# Changing a nanobody against Gar1

The target is H/ACA RNA-protein complex component Gar1 from Hadesarchaea archaeon.

Target sequence: MREAARKPGGRMKRVGRLLHRTTRGLVARLEAPQKLGEPLLVRGKGEVGRIFDLFGPVSRPYALIRPRKGLGEEELASLLGKELYVEGGR

Starting nanobody, numbered sequentially: QVQLQESGGGLVQAGGSLRLSCAVSGITFSDSFMYWYRQAPGKQRELVAIIITPDLIFYADSAKGRFTISRDNTKNTVYLQMDNLKPEDTAVYYCNAILDFVSYWGQGTQVTVSS

Here is the predicted structure of the unmutated complex.
């Protein structure tokens, strides 16, 4: 999906990395504060989920991520360790 | 259907210890993320600790080194061991469970720490 792929000019900003999977969720470490509901993207896969909850240090929070509809167990497992992006500024 | 019941609160002198329990029914406990929050009178509710798995535990700065969160999936219970209690720990303590991105709350248990 082209809109989800990283583009030159900084439209995608790296914000963290997926650390852990639960049965129905993903946990990430982020590099800056983010907002609840923020869509998170993985290079080459587009949006993989949205931030459901934030906890831990404000400057480097952990996020519980609700995976987008349609991701199966194998797809969720394949996301571990991947870098996370948000659609950045102009 | 879903019930979260906190217990173990009470009155304790500064420096003392309490162990809070939260018994959970009506959901698949082992799949849930468990949180402890507290709220002092006139203050916003604040996070105390989170346990996602035994290897993924987080504490607020006010709790680090003094409080320990744990869970027993065979008893569907989450615990908060609170040591070296201070008057500023006085609050109603709530357990919170998140399963399938739905949040469930207990009624709370009062902890009062006298100087």
């Amino acid at each position: 999906m082209r809109e989800a792929a990283r583009k030159p000019g900084g439209r995608m900003k790296r914000v963290g990395r997926l650390l852990h999977r639960t049965t129905r969720g993903l946990v990430a470490r982020l590099e800056a504060p983010q907002k609840l509901g923020e869509p998170l993207l993985v290079r080459g896969k587009g949006e993989v989920g949205r931030i459901f909850d934030l906890f831990g240090p404000v400057s480097r929070p952990y996020a519980l991520i609700r995976p987008r509809k349609g991701l199966g167990e194998e797809e969720l497992a394949s996301l571990l360790g991947k870098e996370l992006y948000v659609e950045g500024g102009r | 259907q879903v019930q979260l019941q906190e217990s173990g609160g009470g009155l304790v002198q500064a420096g003392g210890s309490l162990r809070l329990s939260c018994a959970v029914s009506g959901i698949t406990f082992s799949d849930s993320f468990m949180y402890w929050y507290r709220q002092a009178p006139g203050k916003q509710r604040e996070l105390v600790a989170i346990i996602i798995t035994p290897d993924l535990i987080f504490y607020a700065d006010s709790a680090k080194g003094r409080f320990t969160i744990s869970r027993d999936n065979t008893k569907n219970t989450v615990y908060l061991q609170m040591d070296n209690l201070k008057p500023e720990d006085t609050a109603v303590y709530y357990c919170n469970a998140i399963l399938d991105f739905v949040s469930y709350w207990g009624q709370g248990t009062q902890v009062t720490v006298s100087s």

All structures and binding outcomes here are computed predictions, not laboratory measurements.

## 1. Ile52→Gly

The binder's Ile52, in CDR2, rests against target Val27. With glycine in place, the target is predicted to be engaged worse than by the running best, the starting design. No reliable pose emerges; removing the side chain probably leaves a hydrophobic gap.

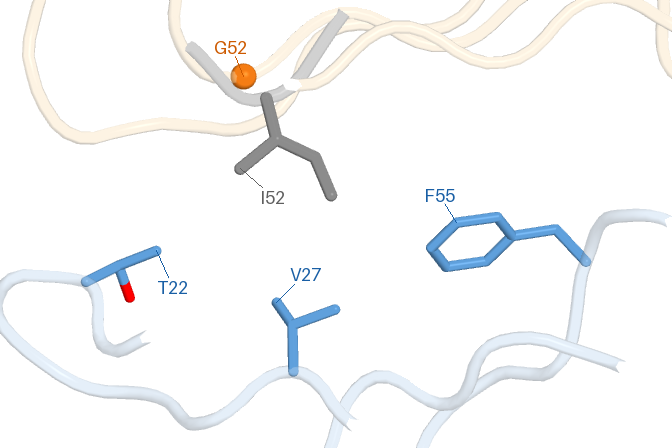
Ile52→Gly overlaid on the earlier pose near target Thr22, Val27 and Phe55, with the old side chain gray, the new residue orange and the target blue. The close-ups each come from a single predicted structure, whose polar contacts are dashed; a bond that most other predictions lack is treated as absent in the text.

## 2. Ile98→Trp/Phe101→Glu

In CDR3, Ile98 touches target Phe52, while Phe101 lies against target Arg24, Phe52 and the stretch from Leu64 to Pro67. Carrying both changes, the binder is expected to attach less firmly. Its placement is uncertain. Glutamate may suit this largely nonpolar patch poorly, or tryptophan may crowd position 98.

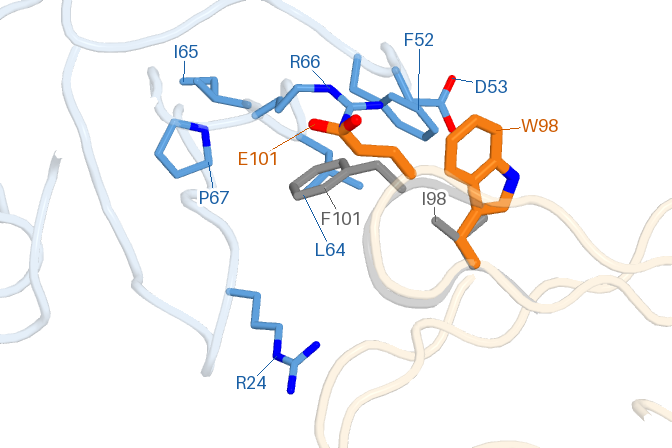
Ile98→Trp/Phe101→Glu overlaid on the earlier pose near target Arg24, Phe52 and Leu64.

## 3. Phe33→Ala/Asp100→Ser

Phe33, in CDR1, contacts target Thr22 and Leu64, and Asp100, in CDR3, forms a salt bridge with target Arg24. This mutant may well bind less tightly than the running best, the model suggests. It has no dependable pose. Losing the ring, the charge or both could be responsible.

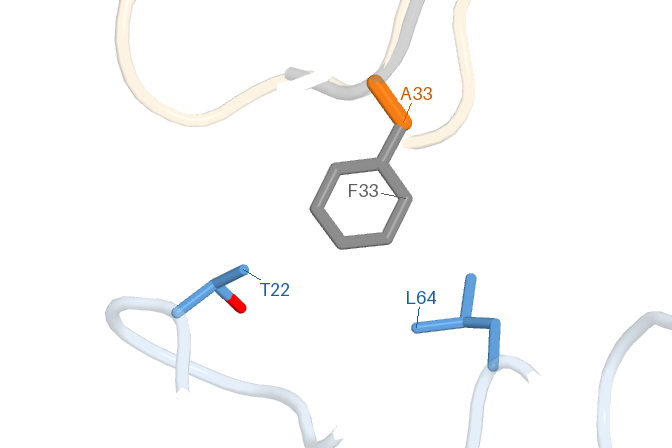
Phe33→Ala overlaid on the earlier pose beside target Thr22 and Leu64.

## 4. Thr53→Ile

The binder's Thr53, in CDR2, leans on target His20. The isoleucine mutant brings no real gain or loss in predicted binding and is set aside. Isoleucine touches the same histidine, so threonine's hydroxyl seems dispensable.

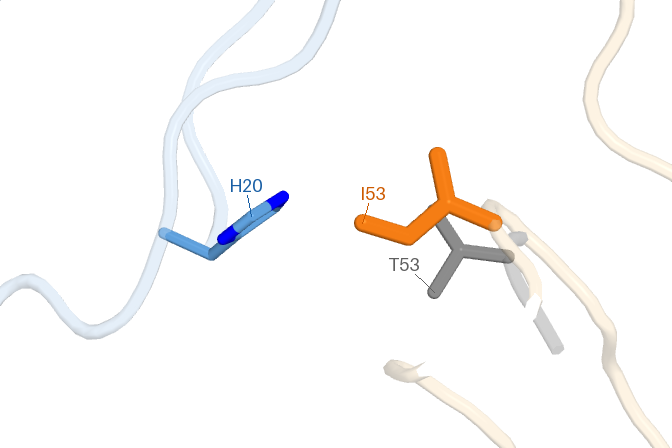
Thr53→Ile beside target His20.

## 5. Phe33→Leu/Phe101→Asn

Phe33 covers target Thr22 and Leu64, and Phe101 fills the patch around target Phe52. Replacing both is computed to be unfavorable for binding. The model cannot place this mutant confidently. Two rings that share target Leu64 are gone, probably costing packing, though their effects cannot be separated.

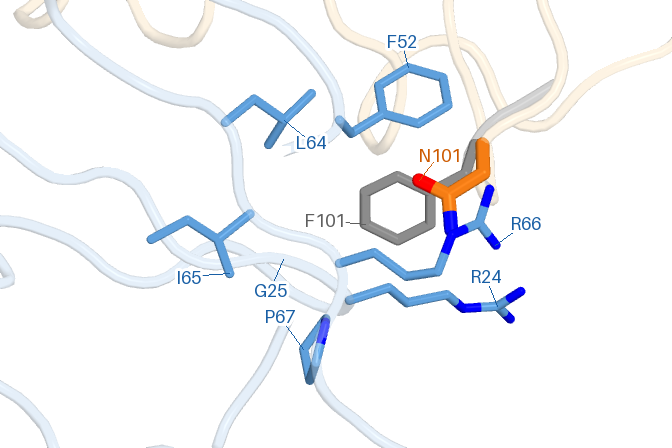
Phe101→Asn overlaid on the earlier pose near target Arg24, Phe52 and Leu64.

## 6. Asp55→Gly

The binder's Asp55, in CDR2, makes no lasting contact with the target. With glycine in place, predicted engagement is about as good as for the running best, which stays. Glycine makes no steady contact either, so this position appears to contribute little.

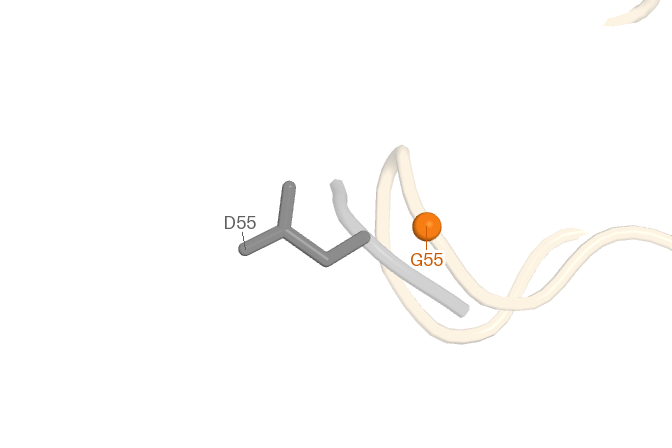
Asp55→Gly, with no target residue near enough to draw.

## 7. Ile50→Tyr

Ile50, in CDR2, sits against target Phe55. Carrying tyrosine, the binder is predicted to attach less firmly. No convincing pose is found, and the longer, rigid side chain may not fit where isoleucine does.

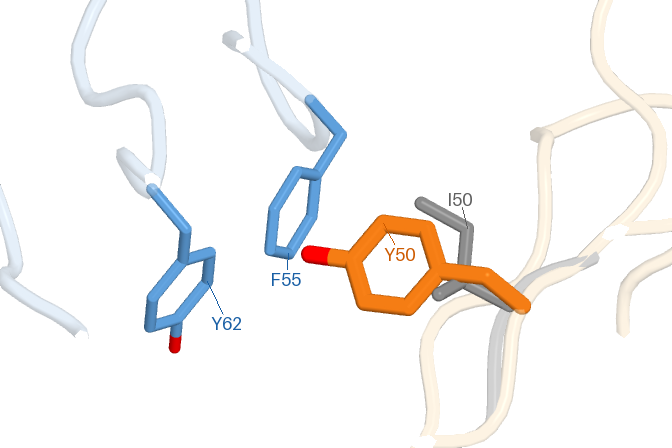
Ile50→Tyr overlaid on the earlier pose beside target Phe55 and Tyr62.

## 8. Leu56→Gln

Leu56, also in CDR2, touches target His20 and Val27. Taken alone, the glutamine mutant is expected to bind less tightly than the running best. Its pose is unresolved. A polar amide is probably a poor substitute for leucine against valine.

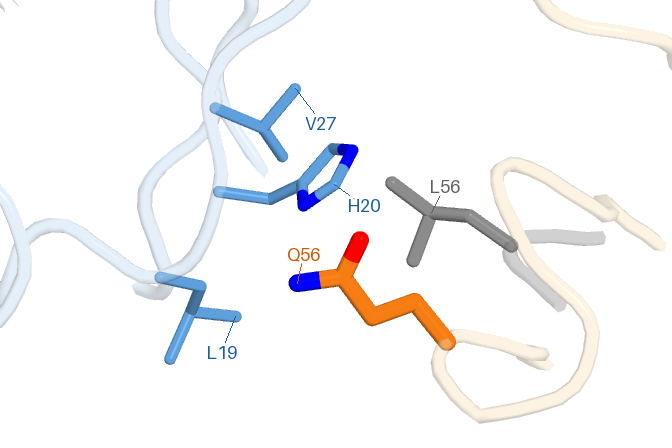
Leu56→Gln near target Leu19, His20 and Val27.

## 9. Tyr35→Arg

Tyr35, in CDR1, hydrogen-bonds to target Asp53. The arginine mutant shows no clear gain or loss in modelled binding and is not kept. Arginine forms a salt bridge with that aspartate, and binder Ile98 picks up target Leu64. Either partner seems to satisfy the carboxylate.

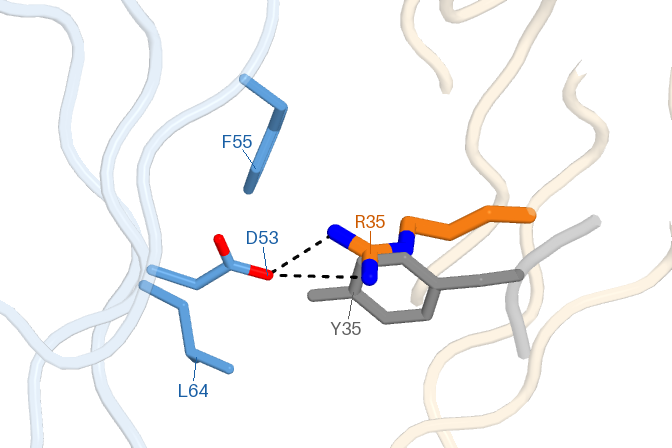
Tyr35→Arg near target Asp53, Phe55 and Leu64.

## 10. Phe58→Trp/Phe101→Glu

Phe58, in CDR2, meets target Phe55 and Tyr62, while Phe101 occupies the patch around target Phe52. The pair of changes is predicted to be unfavorable for binding. The pose is unreliable. Glutamate at 101 has now appeared in two weaker mutants, making it a suspect, but never on its own.

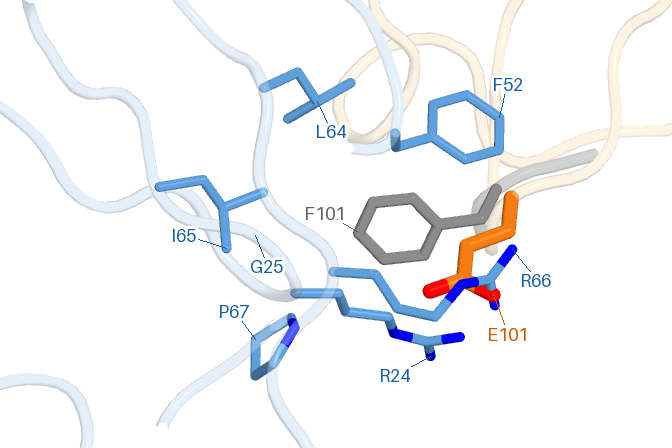
Phe101→Glu overlaid on the earlier pose near target Arg24, Phe52 and Leu64.

## 11. Ile52→Leu

The binder's Ile52 contacts target Val27. With leucine in place, the target is predicted to be engaged better, and this mutant becomes the running best. Leucine keeps Val27 and reaches target Phe55, while binder Phe101 adds target Gly25. Branching farther from the backbone probably lets the same bulk fit better.

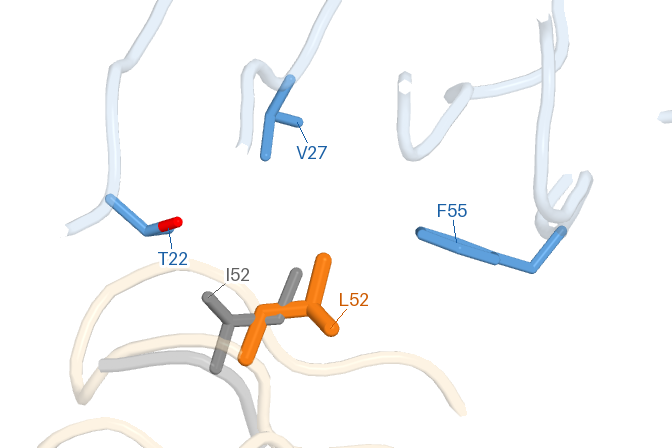
Ile52→Leu near target Thr22, Val27 and Phe55.

## 12. Leu56→Tyr/Phe58→Asn

Leu56 lies on target His20 and Val27, and Phe58 on target Phe55 and Tyr62. Carrying both changes, the binder is expected to attach far less firmly. No trustworthy pose results. Asparagine gives up packing against two aromatic rings, a plausible cause, although tyrosine's hydroxyl could also be unwelcome.

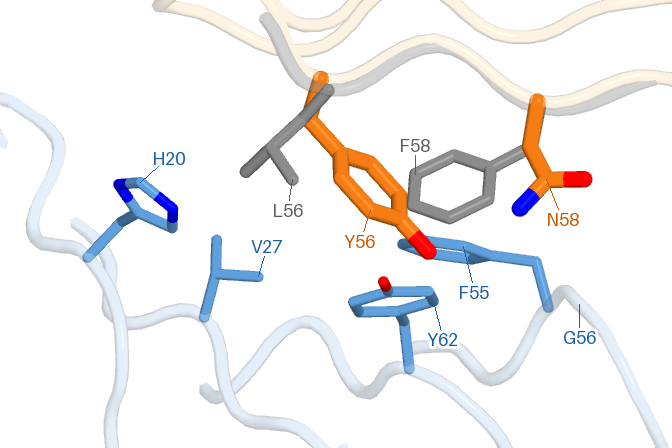
Leu56→Tyr/Phe58→Asn overlaid on the earlier pose near target His20, Val27, Phe55 and Tyr62.

## 13. Tyr35→Thr/Phe58→His

Tyr35 touches and hydrogen-bonds to target Asp53, while Phe58 rests on target Phe55 and Tyr62. This mutant may well bind far less tightly than the running best, by prediction. Its position on the target is unclear. Threonine is probably too short to reach the aspartate, and histidine offers a smaller, more polar ring; either could matter.

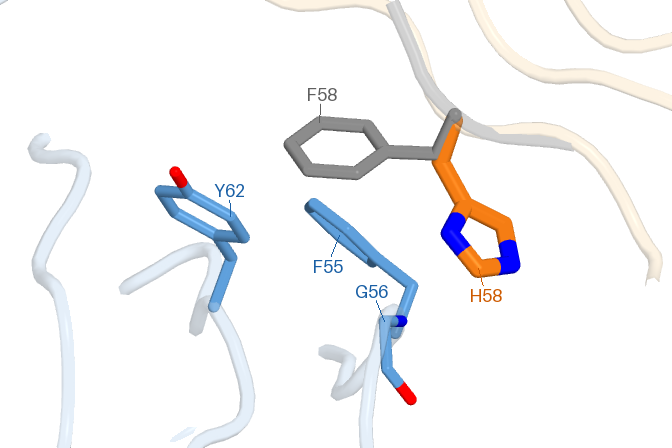
Phe58→His overlaid on the earlier pose near target Phe55, Gly56 and Tyr62.

## 14. Phe101→Trp

Phe101 contacts target Arg24, Gly25, Phe52 and Leu64 through Pro67. The tryptophan mutant is a keeper: it is predicted to bind far better and becomes the running best. Tryptophan touches the same residues, so its broader ring presumably covers them more fully.

Other contacts shift too. Binder Leu52 trades target Val27 and Phe55 for Thr22 and Leu64, binder Thr53 gains target Thr22, and binder Asp31 loses its hydrogen bond to target Thr23.

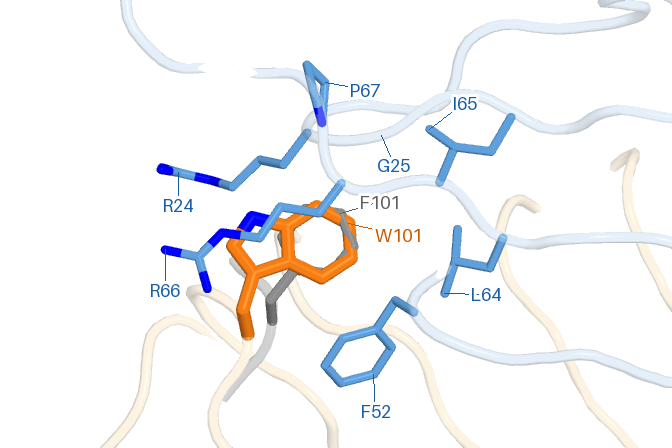
Phe101→Trp among target Arg24, Gly25, Phe52 and Leu64 through Pro67.

## 15. Leu56→Val/Trp101→Tyr

Leu56 now touches only target His20, while Trp101 spans the patch around target Phe52. Together, these changes are computed to be strongly unfavorable for binding. No firm pose is predicted. Both side chains shrink, which may loosen packing at either site.

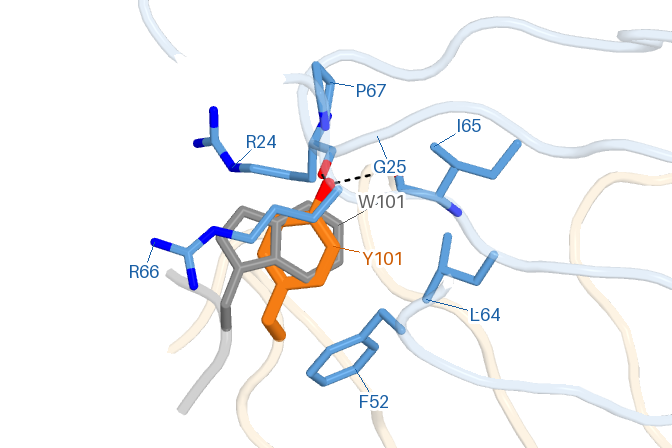
Trp101→Tyr near target Arg24, Phe52 and Leu64 through Pro67.

## 16. Asp100→Tyr

Asp100 forms a salt bridge with target Arg24. With tyrosine in place, modelled engagement is about equal to that of the running best, so aspartate stays. The ring lies against the arginine instead, suggesting that the charge pair is replaceable.

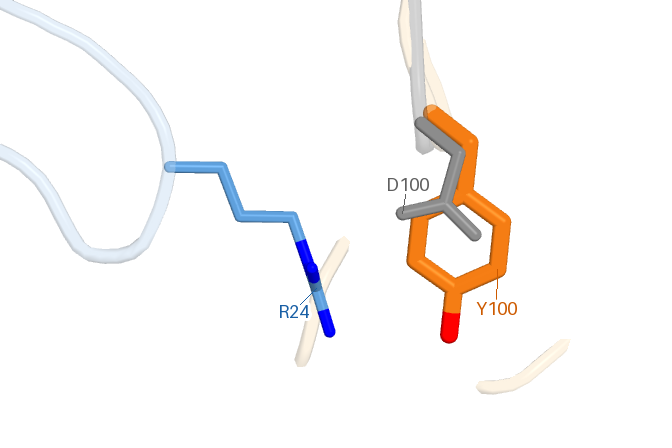
Asp100→Tyr beside target Arg24.

## 17. Thr53→Asp/Leu56→Phe

The binder's Thr53 touches target Thr22, and its Leu56 touches target His20. Carrying both changes, the binder is predicted to attach more firmly and becomes the running best.

The new aspartate keeps Thr22 and hydrogen-bonds to His20, while Phe56 spreads across target His20, Val27, Phe55 and Tyr62. Binder Phe58 gains target Gly56, and binder Asp100 loses its salt bridge. The hydrogen bond and the wider aromatic packing may each help, but neither change is tested alone.

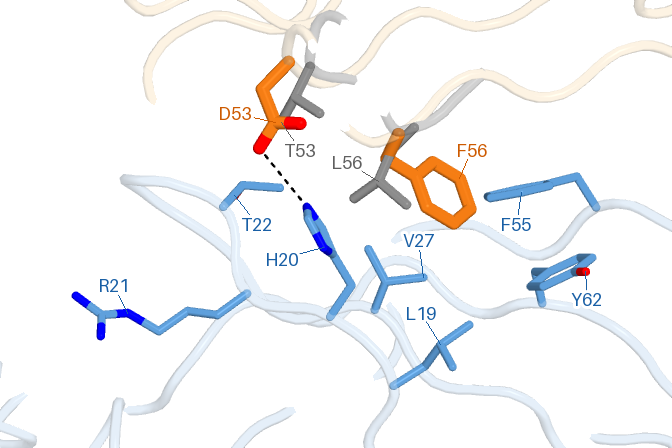
Thr53→Asp/Leu56→Phe near target His20, Thr22, Val27, Phe55 and Tyr62.

## 18. Leu52→Met/Phe56→Met

The binder's Leu52 contacts target Thr22 and Leu64, and its Phe56 contacts target His20, Val27, Phe55 and Tyr62. This mutant is expected to bind far less tightly than the running best.

Met52 adds target Val27 and Phe55, but Met56 gives up Phe55 and Tyr62 while gaining Thr22. Binder Asp53 switches its hydrogen bond from target His20 to Thr23. Flexible methionines may hold this surface less snugly than leucine and a rigid ring, despite touching much of it.

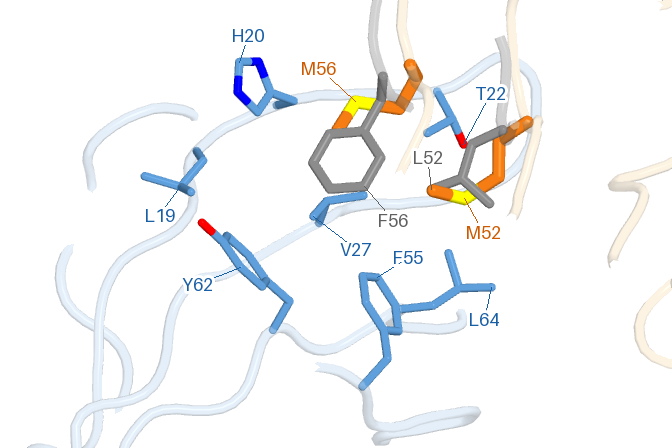
Leu52→Met/Phe56→Met near target His20, Thr22, Val27, Phe55, Tyr62 and Leu64.

## What Gar1 wants from a binder

The best design is mutant 17, carrying Ile52→Leu/Thr53→Asp/Leu56→Phe/Phe101→Trp. Its modelled interface is confident, and it is predicted to bind far better than the start.

Final sequence: QVQLQESGGGLVQAGGSLRLSCAVSGITFSDSFMYWYRQAPGKQRELVAIILDPDFIFYADSAKGRFTISRDNTKNTVYLQMDNLKPEDTAVYYCNAILDWVSYWGQGTQVTVSS

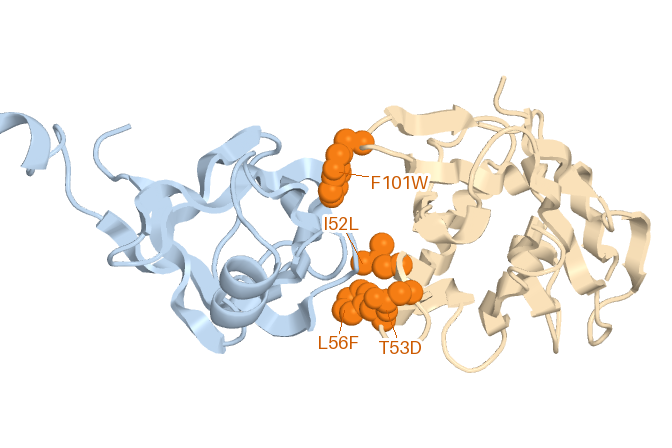
The final complex, with the target pale blue, the binder pale orange and the changed side chains as orange spheres.

The predictions favor a broad aromatic side chain at binder position 101, with tryptophan covering target Arg24, Gly25, Phe52 and Leu64 through Pro67. In CDR2, they favor compact hydrophobic residues, Ile50 against target Phe55 and Leu52 against target Thr22 and Leu64, alongside Phe56 and Phe58 on target Phe55 and Tyr62. Binder Phe33 and Ile98 complete the packing, though they and Phe58 are only tested in paired changes.

Polar positions appear more flexible. Target Asp53 accepts tyrosine or arginine at binder position 35. Aspartate at binder position 53 suits target His20, at least alongside Phe56. Binder positions 55 and 100 tolerate the single changes tried, and binder Asp31 supplies the final salt bridge to target Arg24.

The predictions argue against glycine at binder position 52, tyrosine at 50, glutamine at 56 and methionines at 52 and 56 together. Paired changes also caution against smaller or more polar residues at 33, 58 and 101.